# Reading a minibinder's interface with a thioesterase domain

The starting design is a 93-residue minibinder that lays its first strand alongside a strand of its target, a thioesterase domain-containing protein from Pseudomonadota.

Target sequence: MNPTVHTLDIESRWRDMDAFNHVNNASYLGYIEEARVRWFKSLSSDWAGETSAPVMASVTVNYRRPAHWPETLRIELFAERVGGKSLTLGHRILSAADPSIVYCDGHTVLVWIERSGQSVPLPDNVRAACGG

Starting design: GRKFSKLDVISVTIDFLPTADGNLIVTVTVRVRLSDDDDDDDDEEYELTRTYLIKPDGSISNEDDYYDEQYGFALRIIRAAFGFVEFEVTALN

In silico complex, binder last:
């Protein structure tokens, strides 16, 4: 079971649309990133990574249906895999007005890196937020 | 080859690899569905992978476009940075 670790409602932005009022495929990454950063901020005052920071090693987006403007998007994040030094963070973007409508889903693989460039274990607060 | 009237992007996977010299290797894998307008039985799915080198100034050392004449569509990376890729996939008619 992959419990949701964070939910963010965010307004789509006109600048993210193509000529047909559909969210550009690449723009979904921005919404996913915003939700991820806000989640990290909620976990610790050291969210900016003074000692270590998550580095995005990979992202997958599955496009289910075009999103549009104006709309409130609901981004759900959930822990798919918790490794020693890595986290696979799943995402889903829904219509906030009708959550049965799924615009995209997928995952992001994050690795924690200290300033030396060396990978380090997940921070304790991140691991605890993902159930363990 | 065969021409299709509709193209859907099913998924995109992007892998990021920073290099010691300050460049970024970006590998983009795109899955697409190509369809005829009138016949769902003719839908075909394809996967394409392309690797790009992104210099510190943001410039891309590969061609901006990739054309796959066998499948009749093109993948184009417009710009990329760490954690961000702007791309298009277009049917060739």
């Amino acid at each position: 079971m992959n419990p949701t670790v964070h939910t963010l409602d965010i307004e789509s932005r006109w600048r993210d649309m193509d000529a047909f009022n559909h969210v550009n495929n690449a723009s979904y990454l921005g919404y996913i990133e915003e939700a991820r950063v806000r989640w990290f901020k909620s976990l610790s005052s050291d969210w900016a990574g003074e000692t270590s920071a998550p580095v995005m090693a990979s992202v997958t987006v599955n496009y289910r249906r075009p999103a549009h403007w104006p709309e409130t998007l609901r981004i759900e994040l959930f822990a798919e895999r918790v490794g020693g030094k890595s986290l696979t963070l799943g995402h889903r973007i829904l219509s906030a007005a009708d959550p049965s409508i799924v615009y995209c889903d997928g995952h992001t693989v994050l690795v924690w890196i200290e300033r030396s460039g060396q990978s380090v274990p997940l921070p304790d607060n991140v691991r605890a937020a993902c159930g363990g | 080859g065969r021409k299709f009237s509709k193209l859907d992007v099913i998924s995109v996977t992007i892998d990021f690899l920073p290099t010691a010299d300050g460049n970024l290797i970006v590998t983009v894998t795109v899955r697409v569905r190509l369809s005829d307008d009138d016949d769902d039985d003719d839908d075909e799915e394809y996967e394409l992978t392309r690797t790009y080198l992104i210099k510190p100034d943001g410039s891309i050392s590969n061609e901006d476009d990739y054309y796959d004449e066998q499948y009749g569509f093109a993948l184009r990376i417009i710009r990329a940075a760490f954690g961000f890729v702007e791309f298009e996939v277009t049917a060739l008619n």

Every structure and binding outcome here is predicted, not measured.

The backbones of binder residues Ile10, Val12, Ile14 and Phe16 hydrogen-bond to those of target Tyr63, Val61, Val59 and Ala57, respectively. Elsewhere, the binder's loop residue Phe82 rests on target Val55, and Phe87, in its seventh strand, lies against the target's helical Asn25 and Ala26.

Each variant is compared with the parent sequence, meaning the best design so far. Residues belong to the binder unless marked as the target's.

## Variant 1

Does binding get worse or better with Ser61 to Glu and Glu86 to Asp? Most likely neither, so the parent sequence stays. Position 61, in the fourth strand, makes no lasting target contact either way, and the shorter Asp86 gives up a faint touch on target Ala26. The binder shifts: Phe82 leaves target Val55 as Leu92 arrives there, Phe84 meets target Leu29, and Glu88 nears the like-charged target Glu33. These gains and losses may cancel.

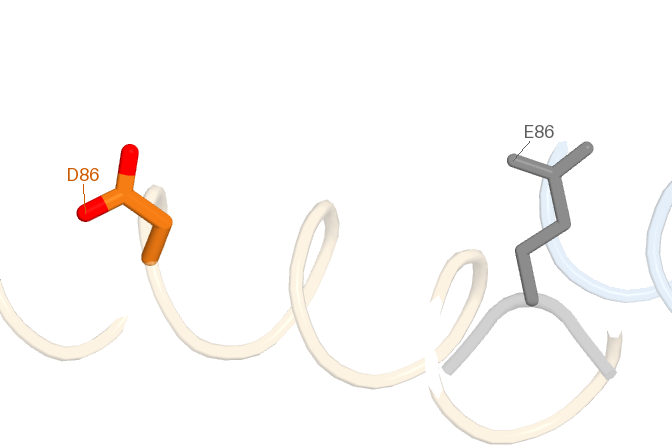
Glu86 to Asp, with the old binder laid onto the new pose; close-ups show old side chains gray, new ones orange and any target residues blue. Only one of the repeated predictions is pictured each time, with dashes for its possible hydrogen bonds; the text follows the consensus of the predictions, so the two can differ.

## Variant 2

What do Ile10 to Leu and Tyr52 to Met do to the interaction? They are predicted to tighten it, and both are carried forward. Leu10 keeps the backbone bond to target Tyr63, while position 52, in the third strand, stays off the interface. Val12 now also nestles against target Val61, which may mean a better-seated strand, but neither change can take the credit alone.

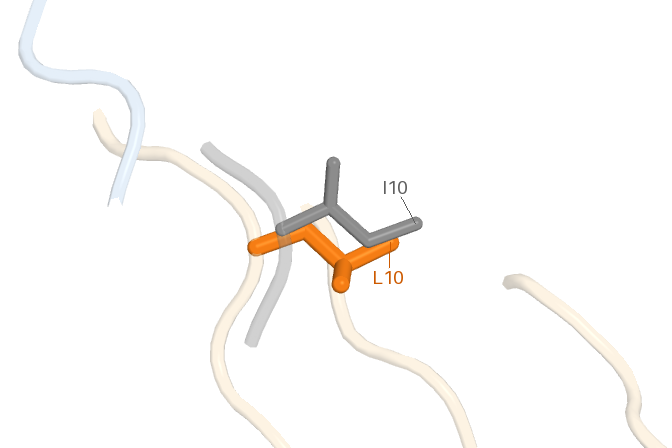
Ile10 to Leu, with no target residue near enough to draw.

## Variant 3

Imagine a binder that differs from the parent sequence only by Val9 to Tyr and Phe87 to Met. How would its affinity compare? Its predicted affinity is lower. Tyr9 touches target Asn25 and Tyr63 just as valine does, but Met87 loses the ring's hold on target Asn25 and Ala26. A flexible chain may be a poor substitute for a flat ring against this helix.

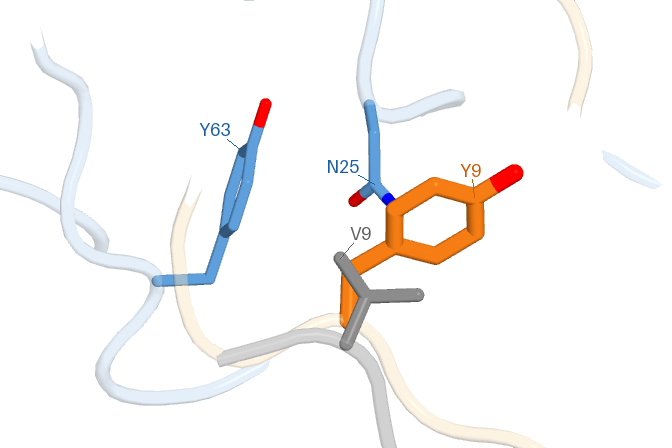
Val9 to Tyr, beside target Asn25 and Tyr63.

## Variant 4

Before Asp15 to Glu and Phe87 to Leu go on the order sheet, do they hurt binding? Yes, predicted binding suffers. The longer Glu15 still touches target Ser58 but no longer hydrogen-bonds to it. Leu87 loses the target helix, and Val12's side chain lets go of target Val61. Either change could be responsible.

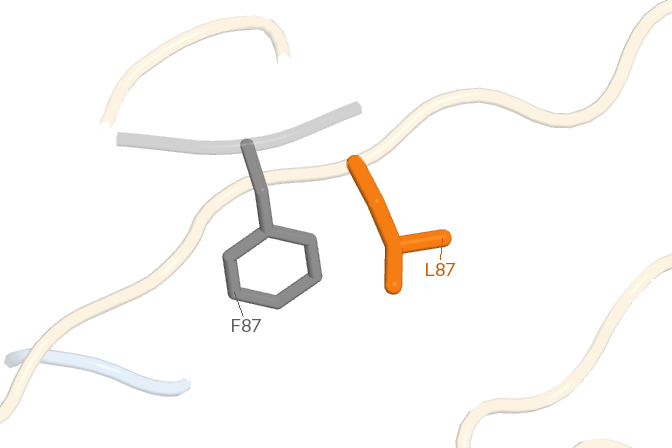
Phe87 to Leu, with the old binder overlaid on the new pose and no target residue in range.

## Variant 5

Is binding worse or better with Val12 to Asn and Phe16 to Tyr? Worse, most likely. Asn12 gains a hydrogen bond to target Tyr63 but stops packing against target Val61, plausibly a poor trade in a greasy spot. Tyr16 keeps the existing contacts with target Met56 and Ala57. Contacts along the helix also rearrange, with Phe84 replacing Phe87 on target Ala26.

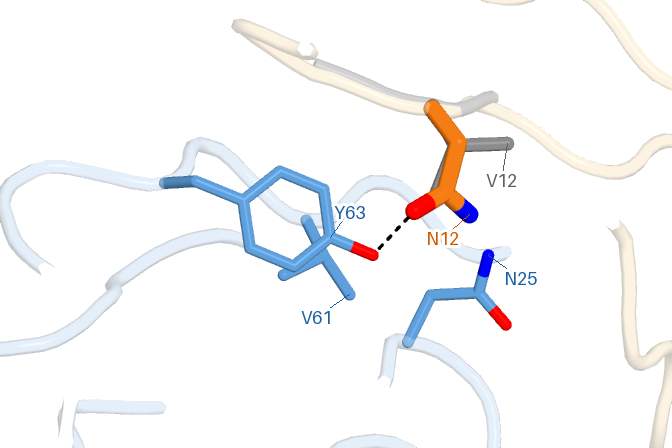
Val12 to Asn, with target Asn25, Val61 and Tyr63.

## Variant 6

What happens to the interaction with Val12 to Met and Thr13 to Ser? It loosens in the prediction. Met12 keeps valine's contacts and also reaches target Leu29, while Ser13 preserves the hydrogen bond to target Thr60. However, Asp15 loses its bond to target Ser58. Both changes remove beta-branched residues, which favor extended backbones, so the strand may be less well held.

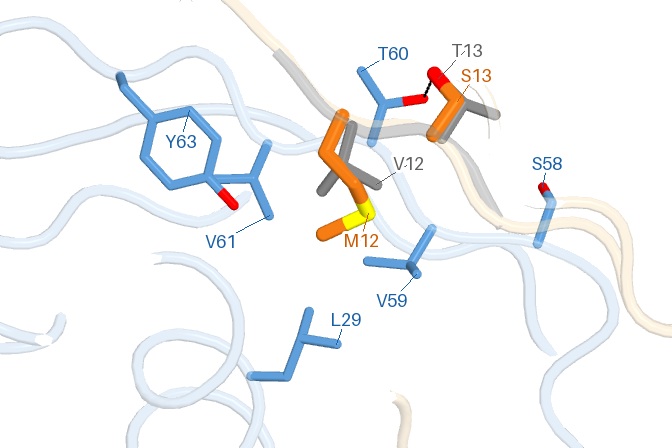
Val12 to Met and Thr13 to Ser, with target residues including Leu29, Thr60, Val61 and Tyr63.

## Variant 7

Suppose the only changes are Val12 to Ala and Phe82 to Pro. How does affinity compare? It is predicted to be roughly unchanged, and neither is kept. Ala12 retains its backbone bond to target Val61 but packs only against target Tyr63, and Pro82 leaves target Val55. Val9 and Phe87 also lose some helix contact, while Glu86 settles on target Ala26. The contacts do not explain why these losses cost so little.

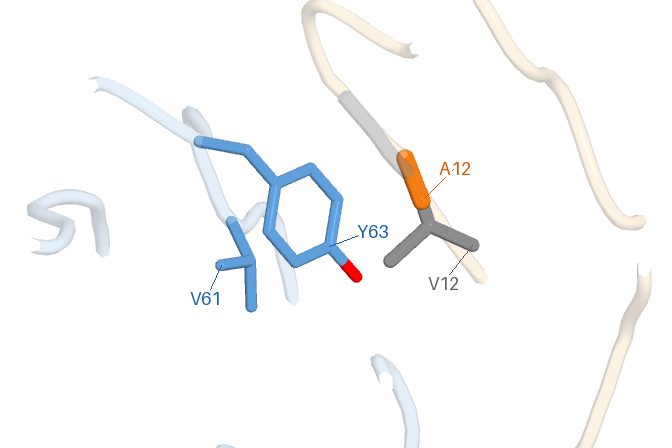
Val12 to Ala, next to target Val61 and Tyr63.

## Variant 8

Would ordering Ile14 to Val with Phe87 to Tyr hurt binding? Yes, binding is expected to suffer. Val14 keeps its contacts with target Val59 and adds a hydrogen bond to target Ser58. But the binder moves, and Tyr87 only grazes target Glu33 instead of covering target Asn25 and Ala26. Val9, Val12 and Phe82 lose packing too. The added hydroxyl may not fit where the plain ring sits.

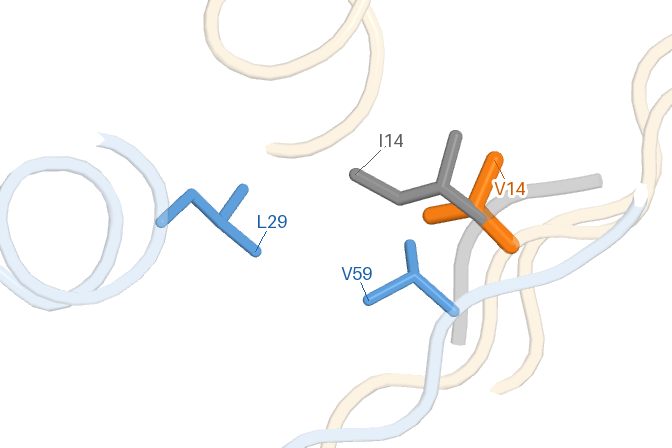
Ile14 to Val, with target Leu29 and Val59.

## Variant 9

Do Leu10 to Ile and Val12 to Leu make binding worse or better? Most likely worse. Position 10 returns to its starting residue, its backbone bond intact. Leu12 trades packing on target Val61 for target Leu29, and Ser11 loses touch with target Asn62. Leucine may be too bulky at position 12, though the reversal at 10 could also contribute.

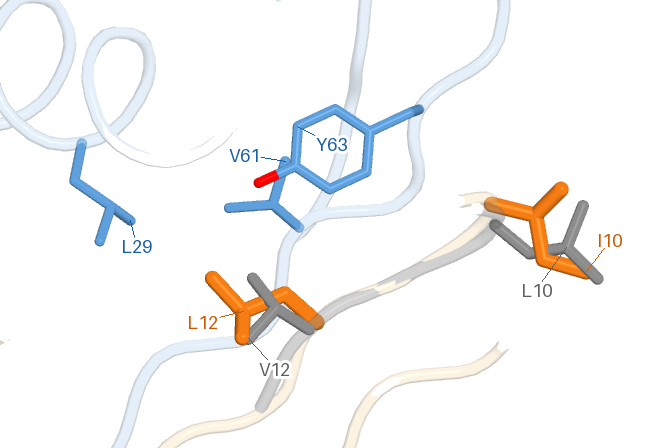
Val12 to Leu and Leu10 to Ile, with target Leu29, Val61 and Tyr63.

## Variant 10

What do Phe84 to Arg and Ala91 to Leu do to the interaction? They tighten the modelled interaction, and both join the parent sequence. Neither of these seventh-strand positions has a stable target contact beforehand. Now the long, positive Arg84 forms a salt bridge with the target's helical Glu33, while Leu91 stays clear. The charge pair is the likelier cause, although it is not tested alone.

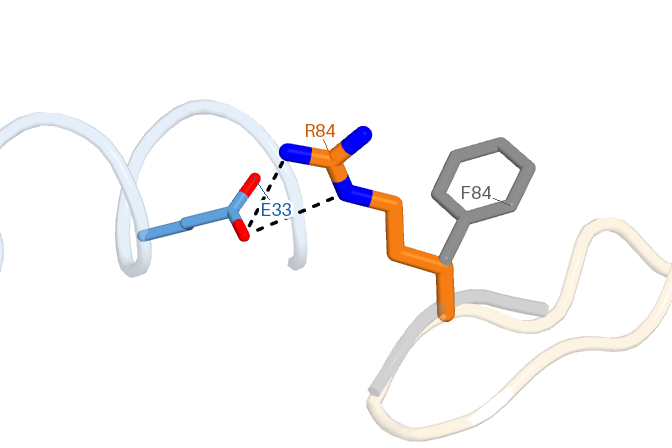
Phe84 to Arg, with target Glu33.

## Variant 11

Picture the parent sequence with Asp15 to Glu and Phe87 to Ile. How would its affinity compare? It is computed to be far lower. As in variant 4, Glu15 forfeits the hydrogen bond to target Ser58, position 87 loses target Asn25 and Ala26, and Val12 stops packing against target Val61. Being hydrophobic seems not to be enough at position 87.

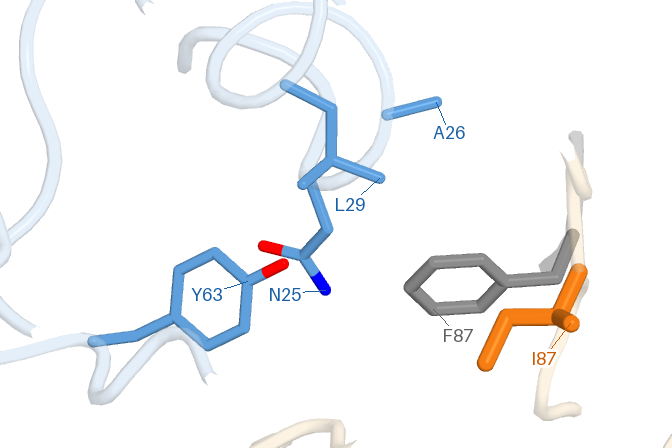
Phe87 to Ile, with target Asn25, Ala26, Leu29 and Tyr63.

## Variant 12

Before we order Val12 to Leu and Phe16 to Leu, do they harm binding? Yes, predicted binding weakens. Leu12 again packs against target Leu29 in place of target Val61. Leu16 keeps both the contact with target Met56 and the backbone bond to target Ala57. The echo of variant 9 points toward position 12, but losing the ring at 16 may matter too.

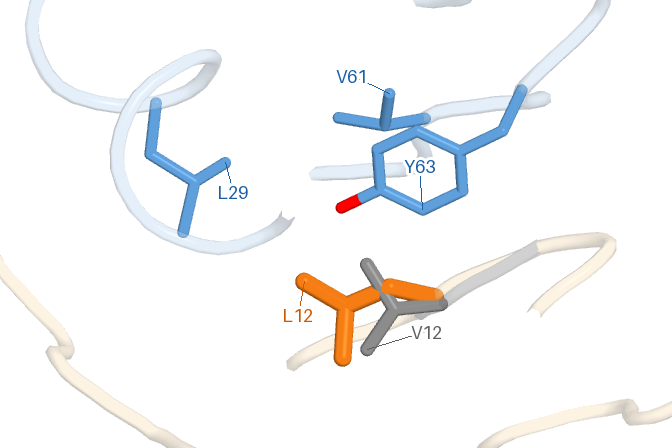
Val12 to Leu, among target Leu29, Val61 and Tyr63.

## Variant 13

Does binding get worse or better with Ile14 to Thr and Phe87 to Val? Far worse, most likely. The smaller, polar Thr14 keeps its backbone bond to target Val59 but no longer packs against it, and Val87 falls short of the target helix. Val9 and Val12 lose packing as well. Glu86 gains contact with target Ala26, apparently too little to replace two hydrophobic anchors.

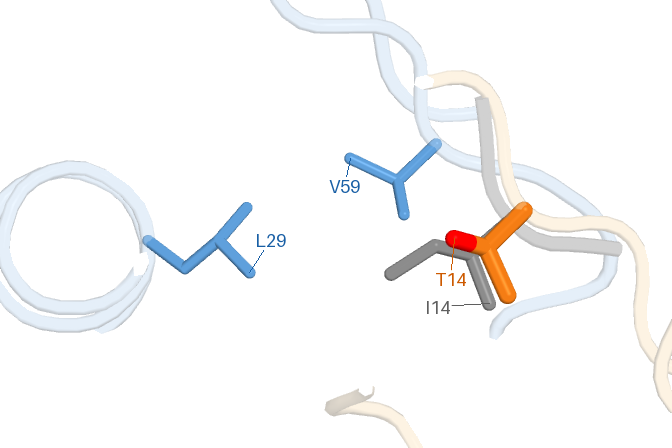
Ile14 to Thr, near target Leu29 and Val59.

## Variant 14

How do Leu10 to Ala and Arg84 to Pro affect the interaction? They are predicted to loosen it greatly. Ala10 still bonds to the backbone of target Tyr63, but the salt bridge to target Glu33 is gone. The binder shifts, and Val9, Val12 and Phe82 all shed contacts. Proline lacks a backbone NH and may distort the seventh strand besides removing the charge.

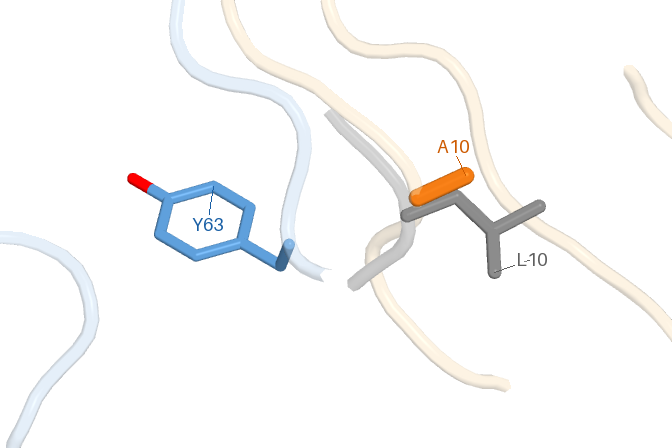
Leu10 to Ala, beside target Tyr63.

## Variant 15

Imagine changing only Ser61 to Glu and Phe82 to Pro. How would affinity compare? Predicted affinity is higher, and both changes are kept. Position 61 remains off the interface and Pro82 gives up target Val55, so the contacts do not explain the gain. Proline might stiffen its loop helpfully, but each change also appears in an earlier neutral variant, so any benefit may depend on context.

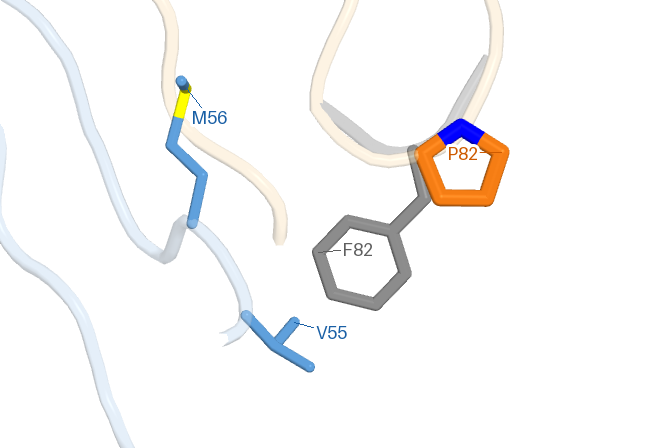
Phe82 to Pro, with target Val55 and Met56.

## Variant 16

If Ile54 to Leu and Tyr71 to Lys go on the order sheet, does binding suffer? No, the prediction is essentially neutral, and the parent sequence stands. Position 54, in the third strand, and position 71, in a loop, have no persistent target contact before or after, which probably explains the tolerance.

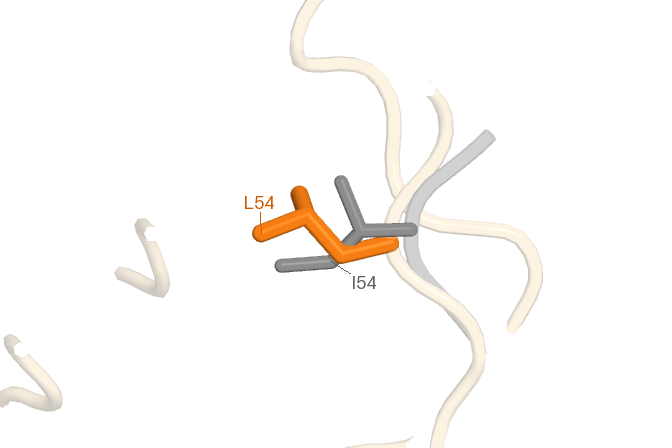
Ile54 to Leu, with no target residue close enough to show.

## Variant 17

Is binding worse or better after Leu10 to Phe and Phe87 to Arg? Much worse, most likely. Phe10 keeps the backbone bond to target Tyr63, and Ser11 gains a hydrogen bond to target Asn62. But Arg87 loses target Asn25 and Ala26, Arg84 parts from target Glu33, and Val9 and Val12 lose packing. A second positive charge here may unsettle the whole contact with the helix.

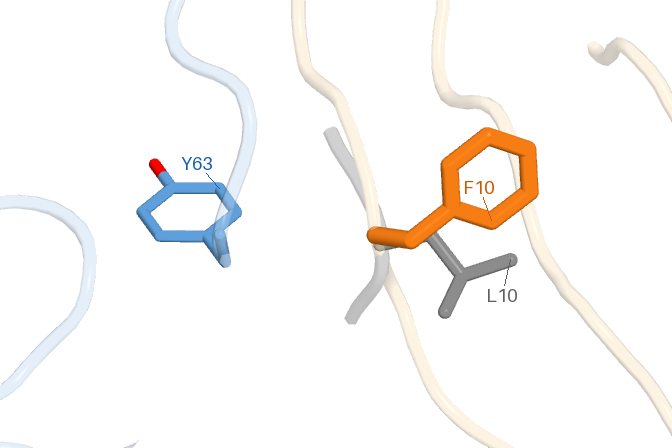
Leu10 to Phe, next to target Tyr63.

## Variant 18

What do Phe16 to Leu and Glu86 to Asp do to the interaction? They are expected to loosen it. In this parent sequence, Phe16 lies against both target Met56 and Ala57; Leu16 keeps the backbone bond but packs only against the methionine. Asp86 brushes target Ala26 much as glutamate does. Since Asp86 is tolerated in variant 1, the missing ring is the likelier cause.

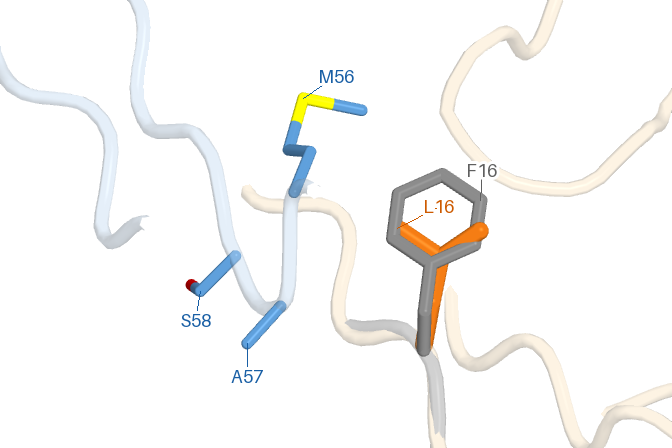
Phe16 to Leu, with target Met56, Ala57 and Ser58.

## What this target wants from a binder

The best design overall is variant 15: GRKFSKLDVLSVTIDFLPTADGNLIVTVTVRVRLSDDDDDDDDEEYELTRTMLIKPDGSIENEDDYYDEQYGFALRIIRAAPGRVEFEVTLLN

It carries Leu10, Met52, Glu61, Pro82, Arg84 and Leu91. Its interface is confidently modelled, and it is predicted to bind far better than the start.

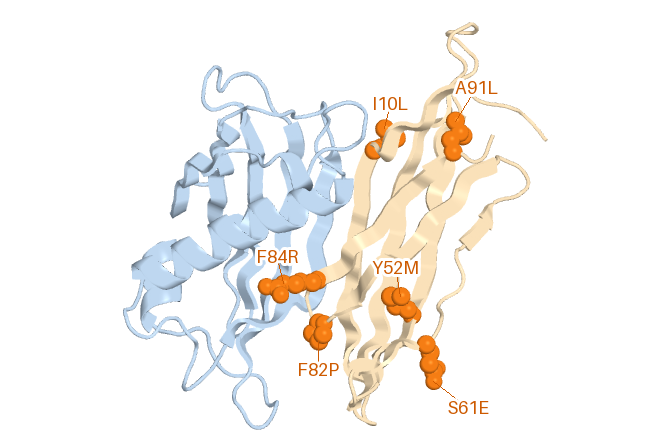
The final complex, with the target pale blue, the binder pale orange and side chains that differ from the start as orange spheres.

The predictions favor a binder strand whose positions 10, 12, 14 and 16 pair with the target backbone from Tyr63 to Ala57. Because changes always come in pairs, the side-chain preferences are inferences: leucine at 10, a compact valine at 12 against target Val61 and Tyr63, threonine at 13 bonding to target Thr60, isoleucine at 14 on target Val59, and phenylalanine at 16 over target Met56 and Ala57. On the helical side, they favor Phe87 against target Asn25 and Ala26, and Arg84 opposite target Glu33.

They disfavor larger or polar residues at 12, smaller ones at 14, glutamate at 15, leucine at 16 and proline at 84. Above all, they favor leaving Phe87 alone, since every variant that replaces it is predicted to bind more weakly.